# Substitutions in a minibinder against a Bacteroidota ABC transporter ATPase

The target is an ABC transporter ATPase from Bacteroidota, possibly a single domain of it.

Target sequence: MDYKPLFADLNDASDVWVYVSTEPLSDDQSQALLRSLATFSEGWSSHGRAVHAGYQIIDSQILILGAWIDGGDISGCGIDKSLHLIDGFAATHGFSWLDALSVVYRNTSNQLKVVSRPAFRQLVRNQTVTAETIVLDPTLRVLSDIRAGMLEKPASESWHSMVFQIPQLTAI

The site runs from a helix bearing target D80 and L83, past L101, R117 and R141, to the stretch from W159 to Q168. A 79-residue minibinder meets it with its second and third helices and neighboring loops.

Starting binder: SHELRRELRRVIEEVRRAMEEKGIPRRYPGFYKFTQQYVQLAEEILENSEEDQFSENIKKMFVRRAIHELAKLLRILRQ

Predicted structure:
């Protein structure tokens, strides 16, 4: 996926939040989510300033929400409002968002896999997952990082390598 | 280095303290859960930075990034 053009109208320094659903969204769920985000973003403000928002669903499973405020940072209250919308949508439609530390990787068939941390440790131990395995990093918070392609990267370039003790590449 | 790990530990404590001082768990439970995920990741990075299998440069990179991300959250908490 080329993320370079993502949210073309937002400043590079925009905040982003990455959410991954437990299952791929249906087309109807995706359209309902986008409509809910459109309505929310029209009224989204922080400290009396309008929030300029972007949102996109990727692979029917990854929601990226972006926000820019001219001359300021989004407040904790403003962040909480967006999280309330996102969690409420999932509750209404009977699915769950993974927390930001849940493990999402691409298998050898390039399919997104969502696994628990214990299951991921087992995949590392049996060498199904290596330093070259592509992992998602939903902890990214800046649009420039997303545009630079850092959302999907080799595990060796992600916090996953340290947290799960993935052996590093020594020679290529 | 020991200095960077000490700084990361200090910032973790400051974020936790700021959340309690501002009543974040009660006032903004979504933001609290969001912030706690980054605190948990920082703690895991700190713990695993003691292991020998990573070069000192790699350890410093992840520790500095964790400090940077928590410092941004702390700035929001102190607004």
């Amino acid at each position: 996926m080329d993320y370079k053009p993502l949210f073309a109208d937002l400043n590079d320094a925009s905040d982003v939040w990455v959410y991954v659903s437990t299952e791929p969204l249906s087309d109807d769920q995706s359209q309902a989510l986008l409509r809910s985000l459109a309505t929310f973003s029209e009224g989204w403000s922080s400290h009396g300033r309008a929030v300029h928002a972007g949102y996109q669903i990727i692979d029917s499973q990854i929601l990226i929400l972006g926000a820019w405020i001219d001359g300021g940072d989004i407040s904790g209250c403003g962040i909480d409002k967006s999280l309330h919308l996102i969690d409420g949508f999932a509750a209404t439609h009977g699915f769950s968002w993974l927390d930001a530390l849940s493990v999402v990787y691409r298998n050898t068939s390039n399919q997104l896999k969502v696994v628990s941390r214990p299951a991921f440790r087992q995949l590392v131990r049996n060498q199904t997952v290596t330093a070259e395995t592509i992992v998602l990093d939903p902890t990214l918070r800046v649009l420039s990082d997303i545009r630079a392609g850092m959302l999907e990267k080799p595990a060796s370039e992600s916090w996953h390598s340290m947290v799960f003790q993935i052996p590093q590449l020594t020679a290529i | 280095s020991h200095e960077l790990r000490r700084e990361l530990r200090r910032v973790i404590e400051e974020v936790r303290r700021a959340m309690e001082e501002k009543g974040i768990p009660r006032r903004y439970p979504g933001f609290y859960k969001f912030t706690q995920q980054y605190v948990q990741l920082a703690e895991e990075i700190l713990e695993n930075s003691e292991e020998d299998q990573f070069s000192e440069n790699i350890k410093k990179m992840f520790v500095r990034r964790a400090i940077h991300e928590l410092a941004k959250l702390l700035r929001i908490l102190r607004q």

All structures and binding outcomes here are computed, not measured. Each candidate is compared with the parent, the best design up to that point.

## E44→R + K59→F + I76→K

Binder E44 forms a salt bridge with target R117, K59 rests against target M162, and I76 grazes target I74–G76. The candidate's predicted affinity falls far below the parent's.

F59 stays on M162 and K76 hydrogen-bonds to the target I74 backbone, but R44 sets a positive charge beside R117. Repulsion is a plausible cause, though the substitutions are not separated.

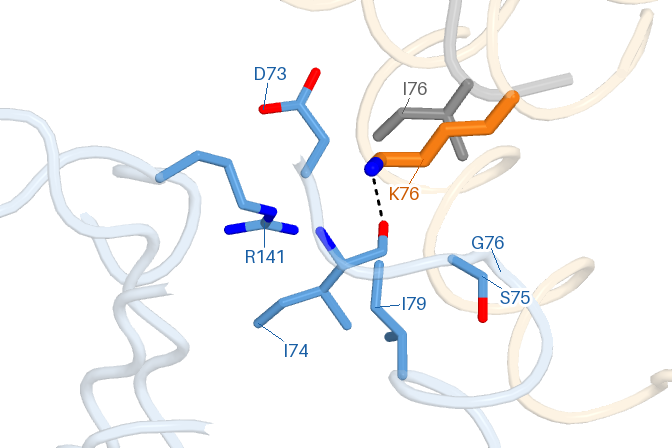
I76→K near target I74, G76 and I79, with the old side chain gray, the new one orange and target residues blue. The close-ups each come from a single predicted structure, whose polar contacts are dashed; the text goes by what most predictions agree on, which may be fewer bonds.

## L41→T + F54→L + R65→Y

Binder L41 lies against target L101 and W159, F54 covers target S161, M162, Q165 and Q168, and R65 sits near the like-charged target K153. Modelled binding shows a large loss relative to the parent.

No reliable pose emerges, so new contacts cannot be read. Shrinking two hydrophobic side chains together may remove too much packing.

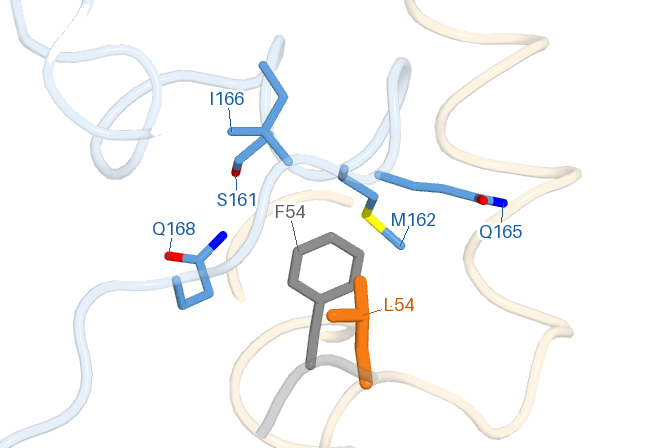
F54→L with target S161, M162, Q165 and Q168.

## Y38→A + L41→A + I76→E

Binder Y38 hydrogen-bonds to the target T139 backbone and leans on R141. Binder L41 touches target L101 and W159, while I76 makes only glancing contact. With these substitutions, the complex is predicted to form far less readily.

A38 hardly reaches T139, A41 keeps only W159, and E76 approaches the like-charged target D15. Lost packing and repulsion could both contribute.

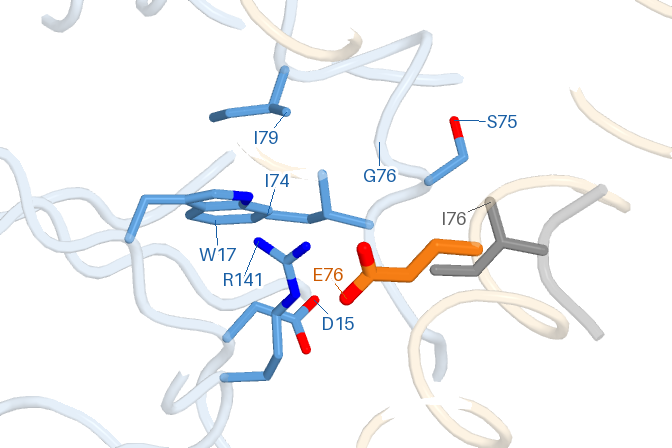
I76→E with target D15, I74, G76 and I79.

## Y28→I + I45→F + K72→V

Binder Y28 rests on target C77 and D80, I45 brushes target W159, M162 and V163, and K72 is near the like-charged target R141. When the substitutions enter the parent, predicted binding declines sharply.

The candidate has no dependable pose, so contacts offer no explanation.

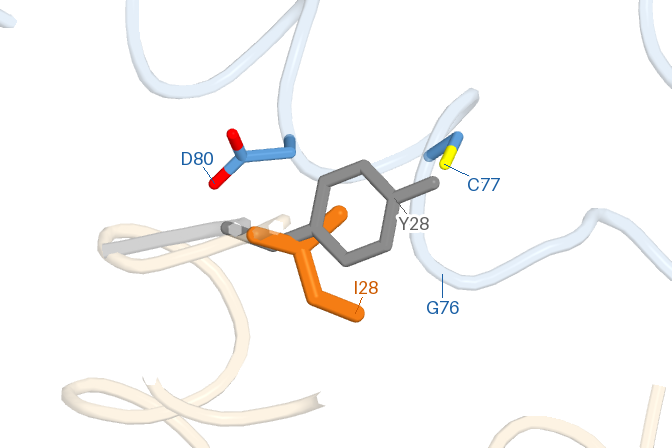
Y28→I with target G76, C77 and D80.

## Y28→I

The binder's tyrosine against target C77 and D80 is now replaced alone. The candidate is predicted to lower affinity.

I28 touches target G76, C77 and D80, while distant binder E51 and Q53 lose contacts with target Q165. A branched side chain may cover this helix less well than a flat ring. The drop is smaller than before, suggesting that I45→F, K72→V or both added harm.

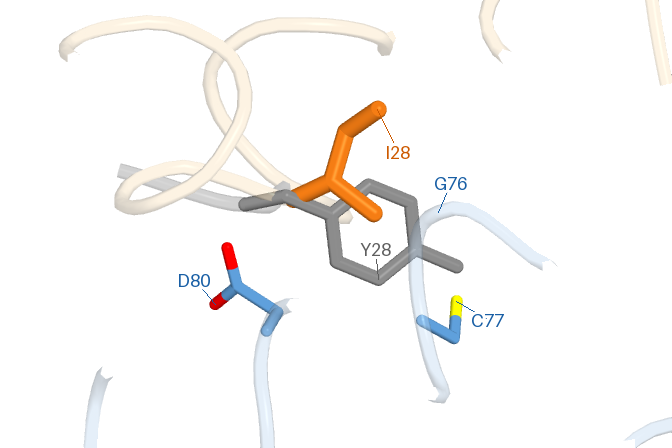
Y28→I beside target G76, C77 and D80.

## G30→H + F34→L

Binder G30 offers only a backbone hydrogen bond to target D80, and F34 contacts target W17, L83 and R141. Predicted affinity rises above the parent's, and this candidate becomes the parent.

H30 keeps the backbone bond, lies along target D80 and L83, and hydrogen-bonds to target H84 and D87. L34 retains only L83. The histidine's added reach is the likelier source of the gain, but neither substitution is tested alone.

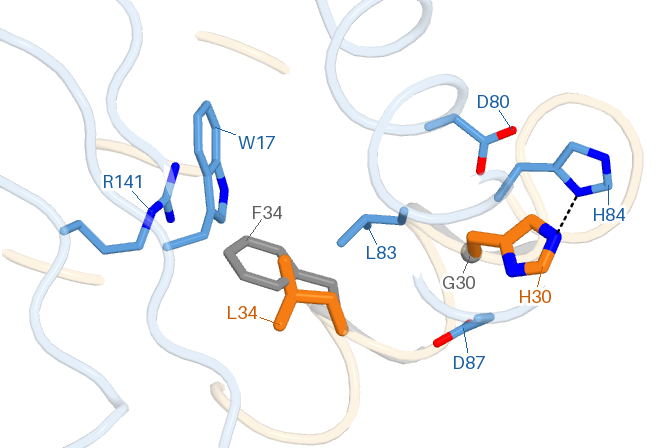
G30→H + F34→L with target W17, D80, L83, H84, D87 and R141.

## F31→Y + Q37→F + K59→R

Binder F31 sits on target G76, I79 and D80. Binder Q37 touches target D99 and hydrogen-bonds to the A100 backbone, and K59 meets target M162. The computed result is a large loss in binding.

Y31 trades G76 for target L83, and R59 stays on M162. F37 reaches target P138 and T139 but cannot make glutamine's hydrogen bond, which may explain part of the loss.

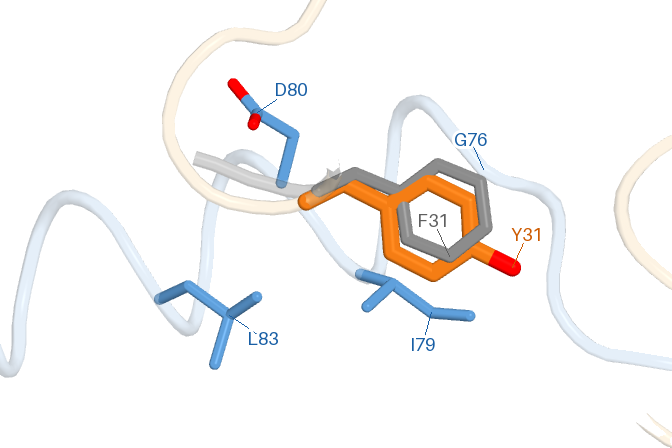
F31→Y with target G76, I79, D80 and L83.

## Q53→F

Binder Q53, in a loop, touches and hydrogen-bonds to target Q165. With phenylalanine there, the modelled complex forms more readily, and the substitution is carried forward.

F53 spreads across target Q165, I166 and P167. Covering this partly nonpolar stretch appears to be worth more than the lost hydrogen bond.

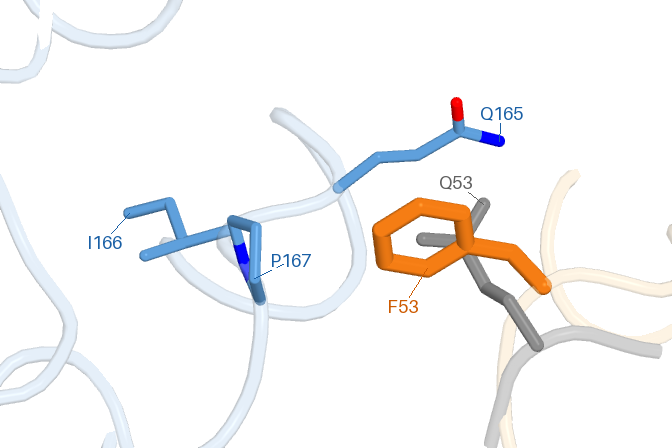
Q53→F with target Q165, I166 and P167.

## Y38→H

Binder Y38 contacts target T139 and R141 and hydrogen-bonds to the T139 backbone. When histidine is introduced, predicted binding holds about steady, and the parent is retained.

H38 touches both residues without the hydrogen bond, suggesting that this bond is dispensable.

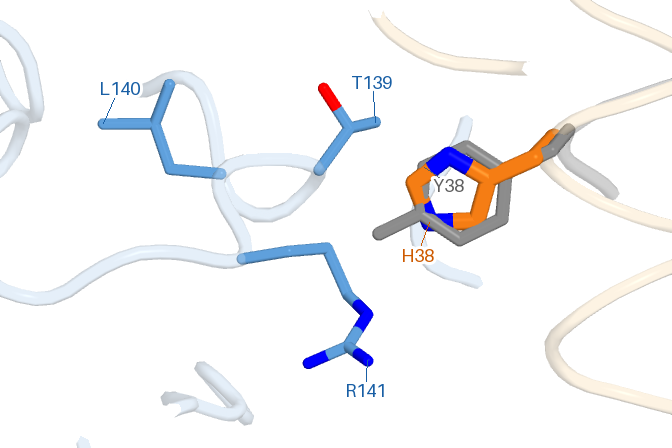
Y38→H with target T139, L140 and R141.

## Y28→F + Y38→D + F54→H

Binder Y28 lies on target G76, C77 and D80, Y38 on target T139 and R141, and F54 on target S161, M162 and Q165. The combination is predicted to enhance affinity and becomes the parent.

F28 preserves the ring's contacts, D38 forms a salt bridge with R141, and H54 hydrogen-bonds to the S161 backbone while touching target M162 and Q168. Either new polar interaction could help; their shares are unresolved.

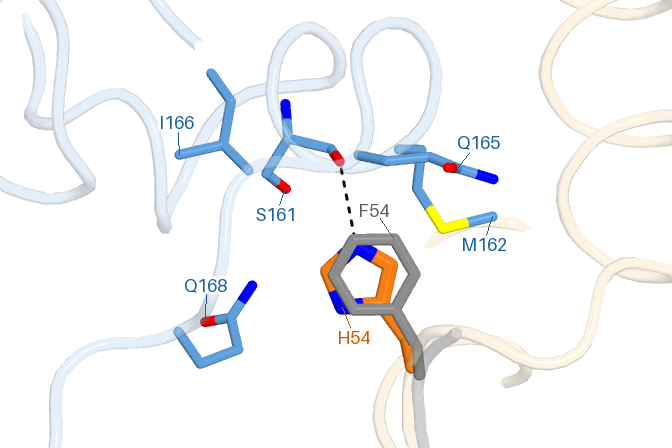
F54→H with target S161, M162, Q165 and Q168.

## F28→L

Binder F28 covers target G76, C77 and D80. With leucine, expected affinity decreases relative to the parent.

L28 touches the same residues, but nearby binder F31 loses target G76 and I79. Together with Y28→I, this suggests that the position needs an aromatic ring and that hydrophobicity alone is insufficient.

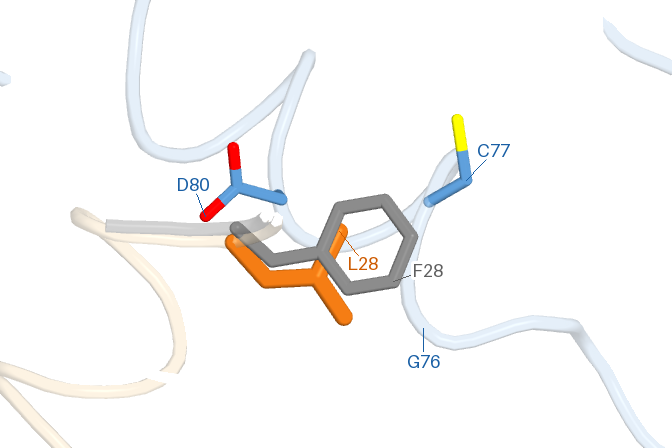
F28→L with target G76, C77 and D80.

## R27→F + F53→L + R75→L

Binder R27 skims target D80, F53 spans target Q165–P167, and R75 pairs with target D73. Predicted binding shows a large loss against the parent.

F27 and L75 find no lasting partner, and L53 keeps only Q165. The missing salt bridge and reduced loop coverage are both plausible causes.

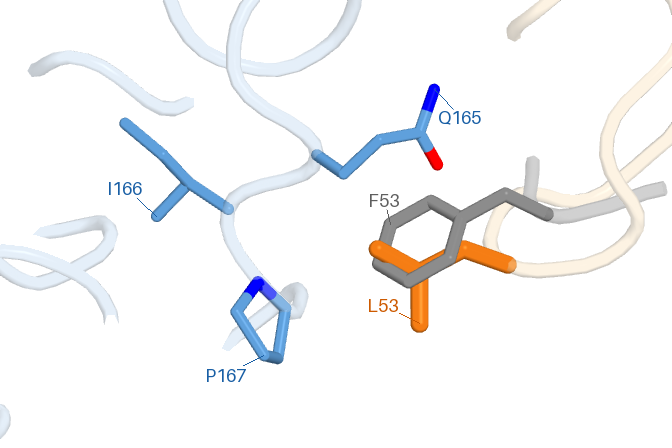
F53→L with target Q165, I166 and P167.

## S49→W

Binder S49 is only just in reach of target M162. With tryptophan, the complex is predicted to form much less readily.

W49 settles against M162, yet binder Q37 loses its hydrogen bonds to target D99 and A100. The bulky ring may shift the binder's seating; the local contact alone does not explain the drop.

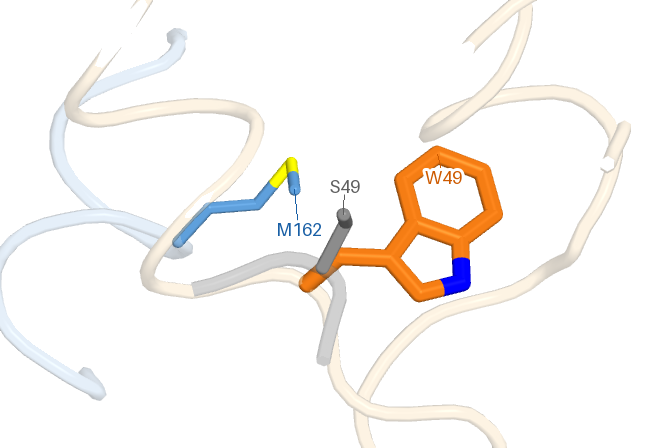
S49→W with target M162.

## P29→A + R65→Y

Binder P29 grazes target D80, while R65 hydrogen-bonds to the target E157 backbone and lies near K153. When both are replaced, modelled binding declines steeply.

The pose changes, with Y65 against target W159 and A29 making no consistent contact. Losing proline's rigidity or arginine's hydrogen bond might be responsible. Both candidates containing R65→Y fare badly, but neither isolates it.

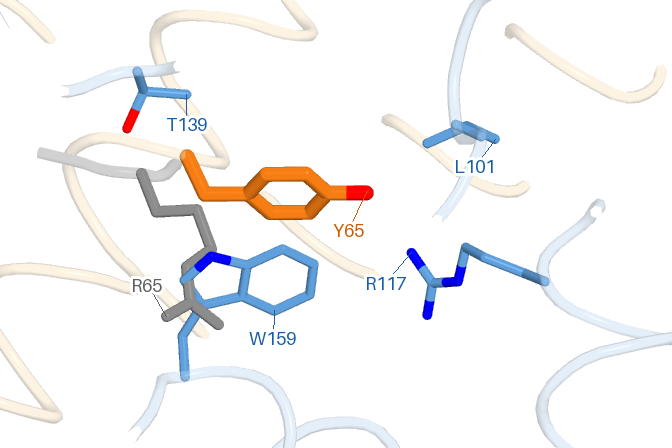
R65→Y with target L101, R117, T139 and W159, the old binder overlaid on the new pose.

## L41→T

Binder L41 nestles among target L101, T139 and W159. Threonine here is predicted to lower affinity.

T41 keeps W159 and hydrogen-bonds to target R117, but gives up L101 and T139. The polar bond apparently does not repay the lost hydrophobic packing, consistent with the earlier candidates that shortened this side chain.

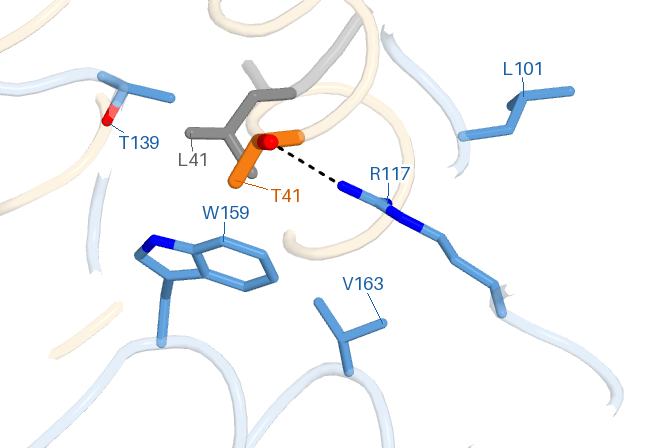
L41→T with target L101, R117, T139, W159 and V163.

## The resulting design

The best design carries Y28→F + G30→H + F34→L + Y38→D + Q53→F + F54→H. It is predicted to bind far better than the starting binder, with a confidently modelled interface.

Final binder: SHELRRELRRVIEEVRRAMEEKGIPRRFPHFYKLTQQDVQLAEEILENSEEDFHSENIKKMFVRRAIHELAKLLRILRQ

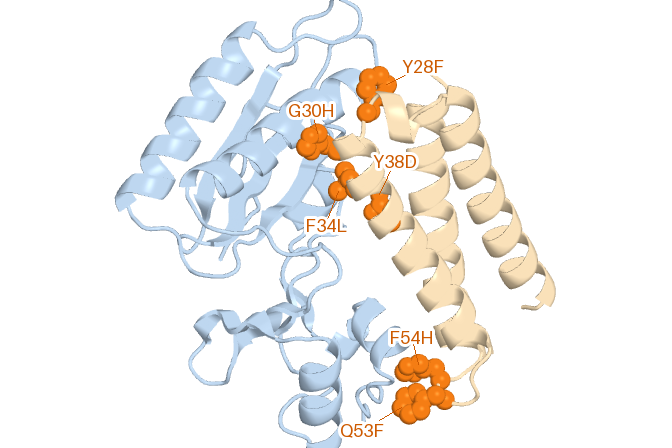
The whole final complex, target pale blue and binder pale orange, with side chains that differ from the start as orange spheres.

## What this target wants

The predictions favor aromatic rings at binder position 28, against target G76, C77 and D80, and at position 53, over target Q165–P167. Between them, they favor leucine at position 41, against target L101 and W159. Single substitutions support each of these preferences.

Evidence from combined substitutions favors binder H30 beside target H84 and D87, with L34 on target L83. It also favors binder D38 opposite target R141 and H54 at the target S161 backbone, although position 38 tolerates tyrosine or histidine. The modelled interface further retains binder F31 on target I79, F62 on target W159 and M162, Q37 at the target A100 backbone, and salt bridges from binder E44 to target R117 and binder R75 to target D73.

The predictions disfavor isoleucine or leucine at binder position 28, threonine at 41 and tryptophan at 49. Less certainly, they argue against placing like charges near target R117 or D15, and against tyrosine at binder position 65.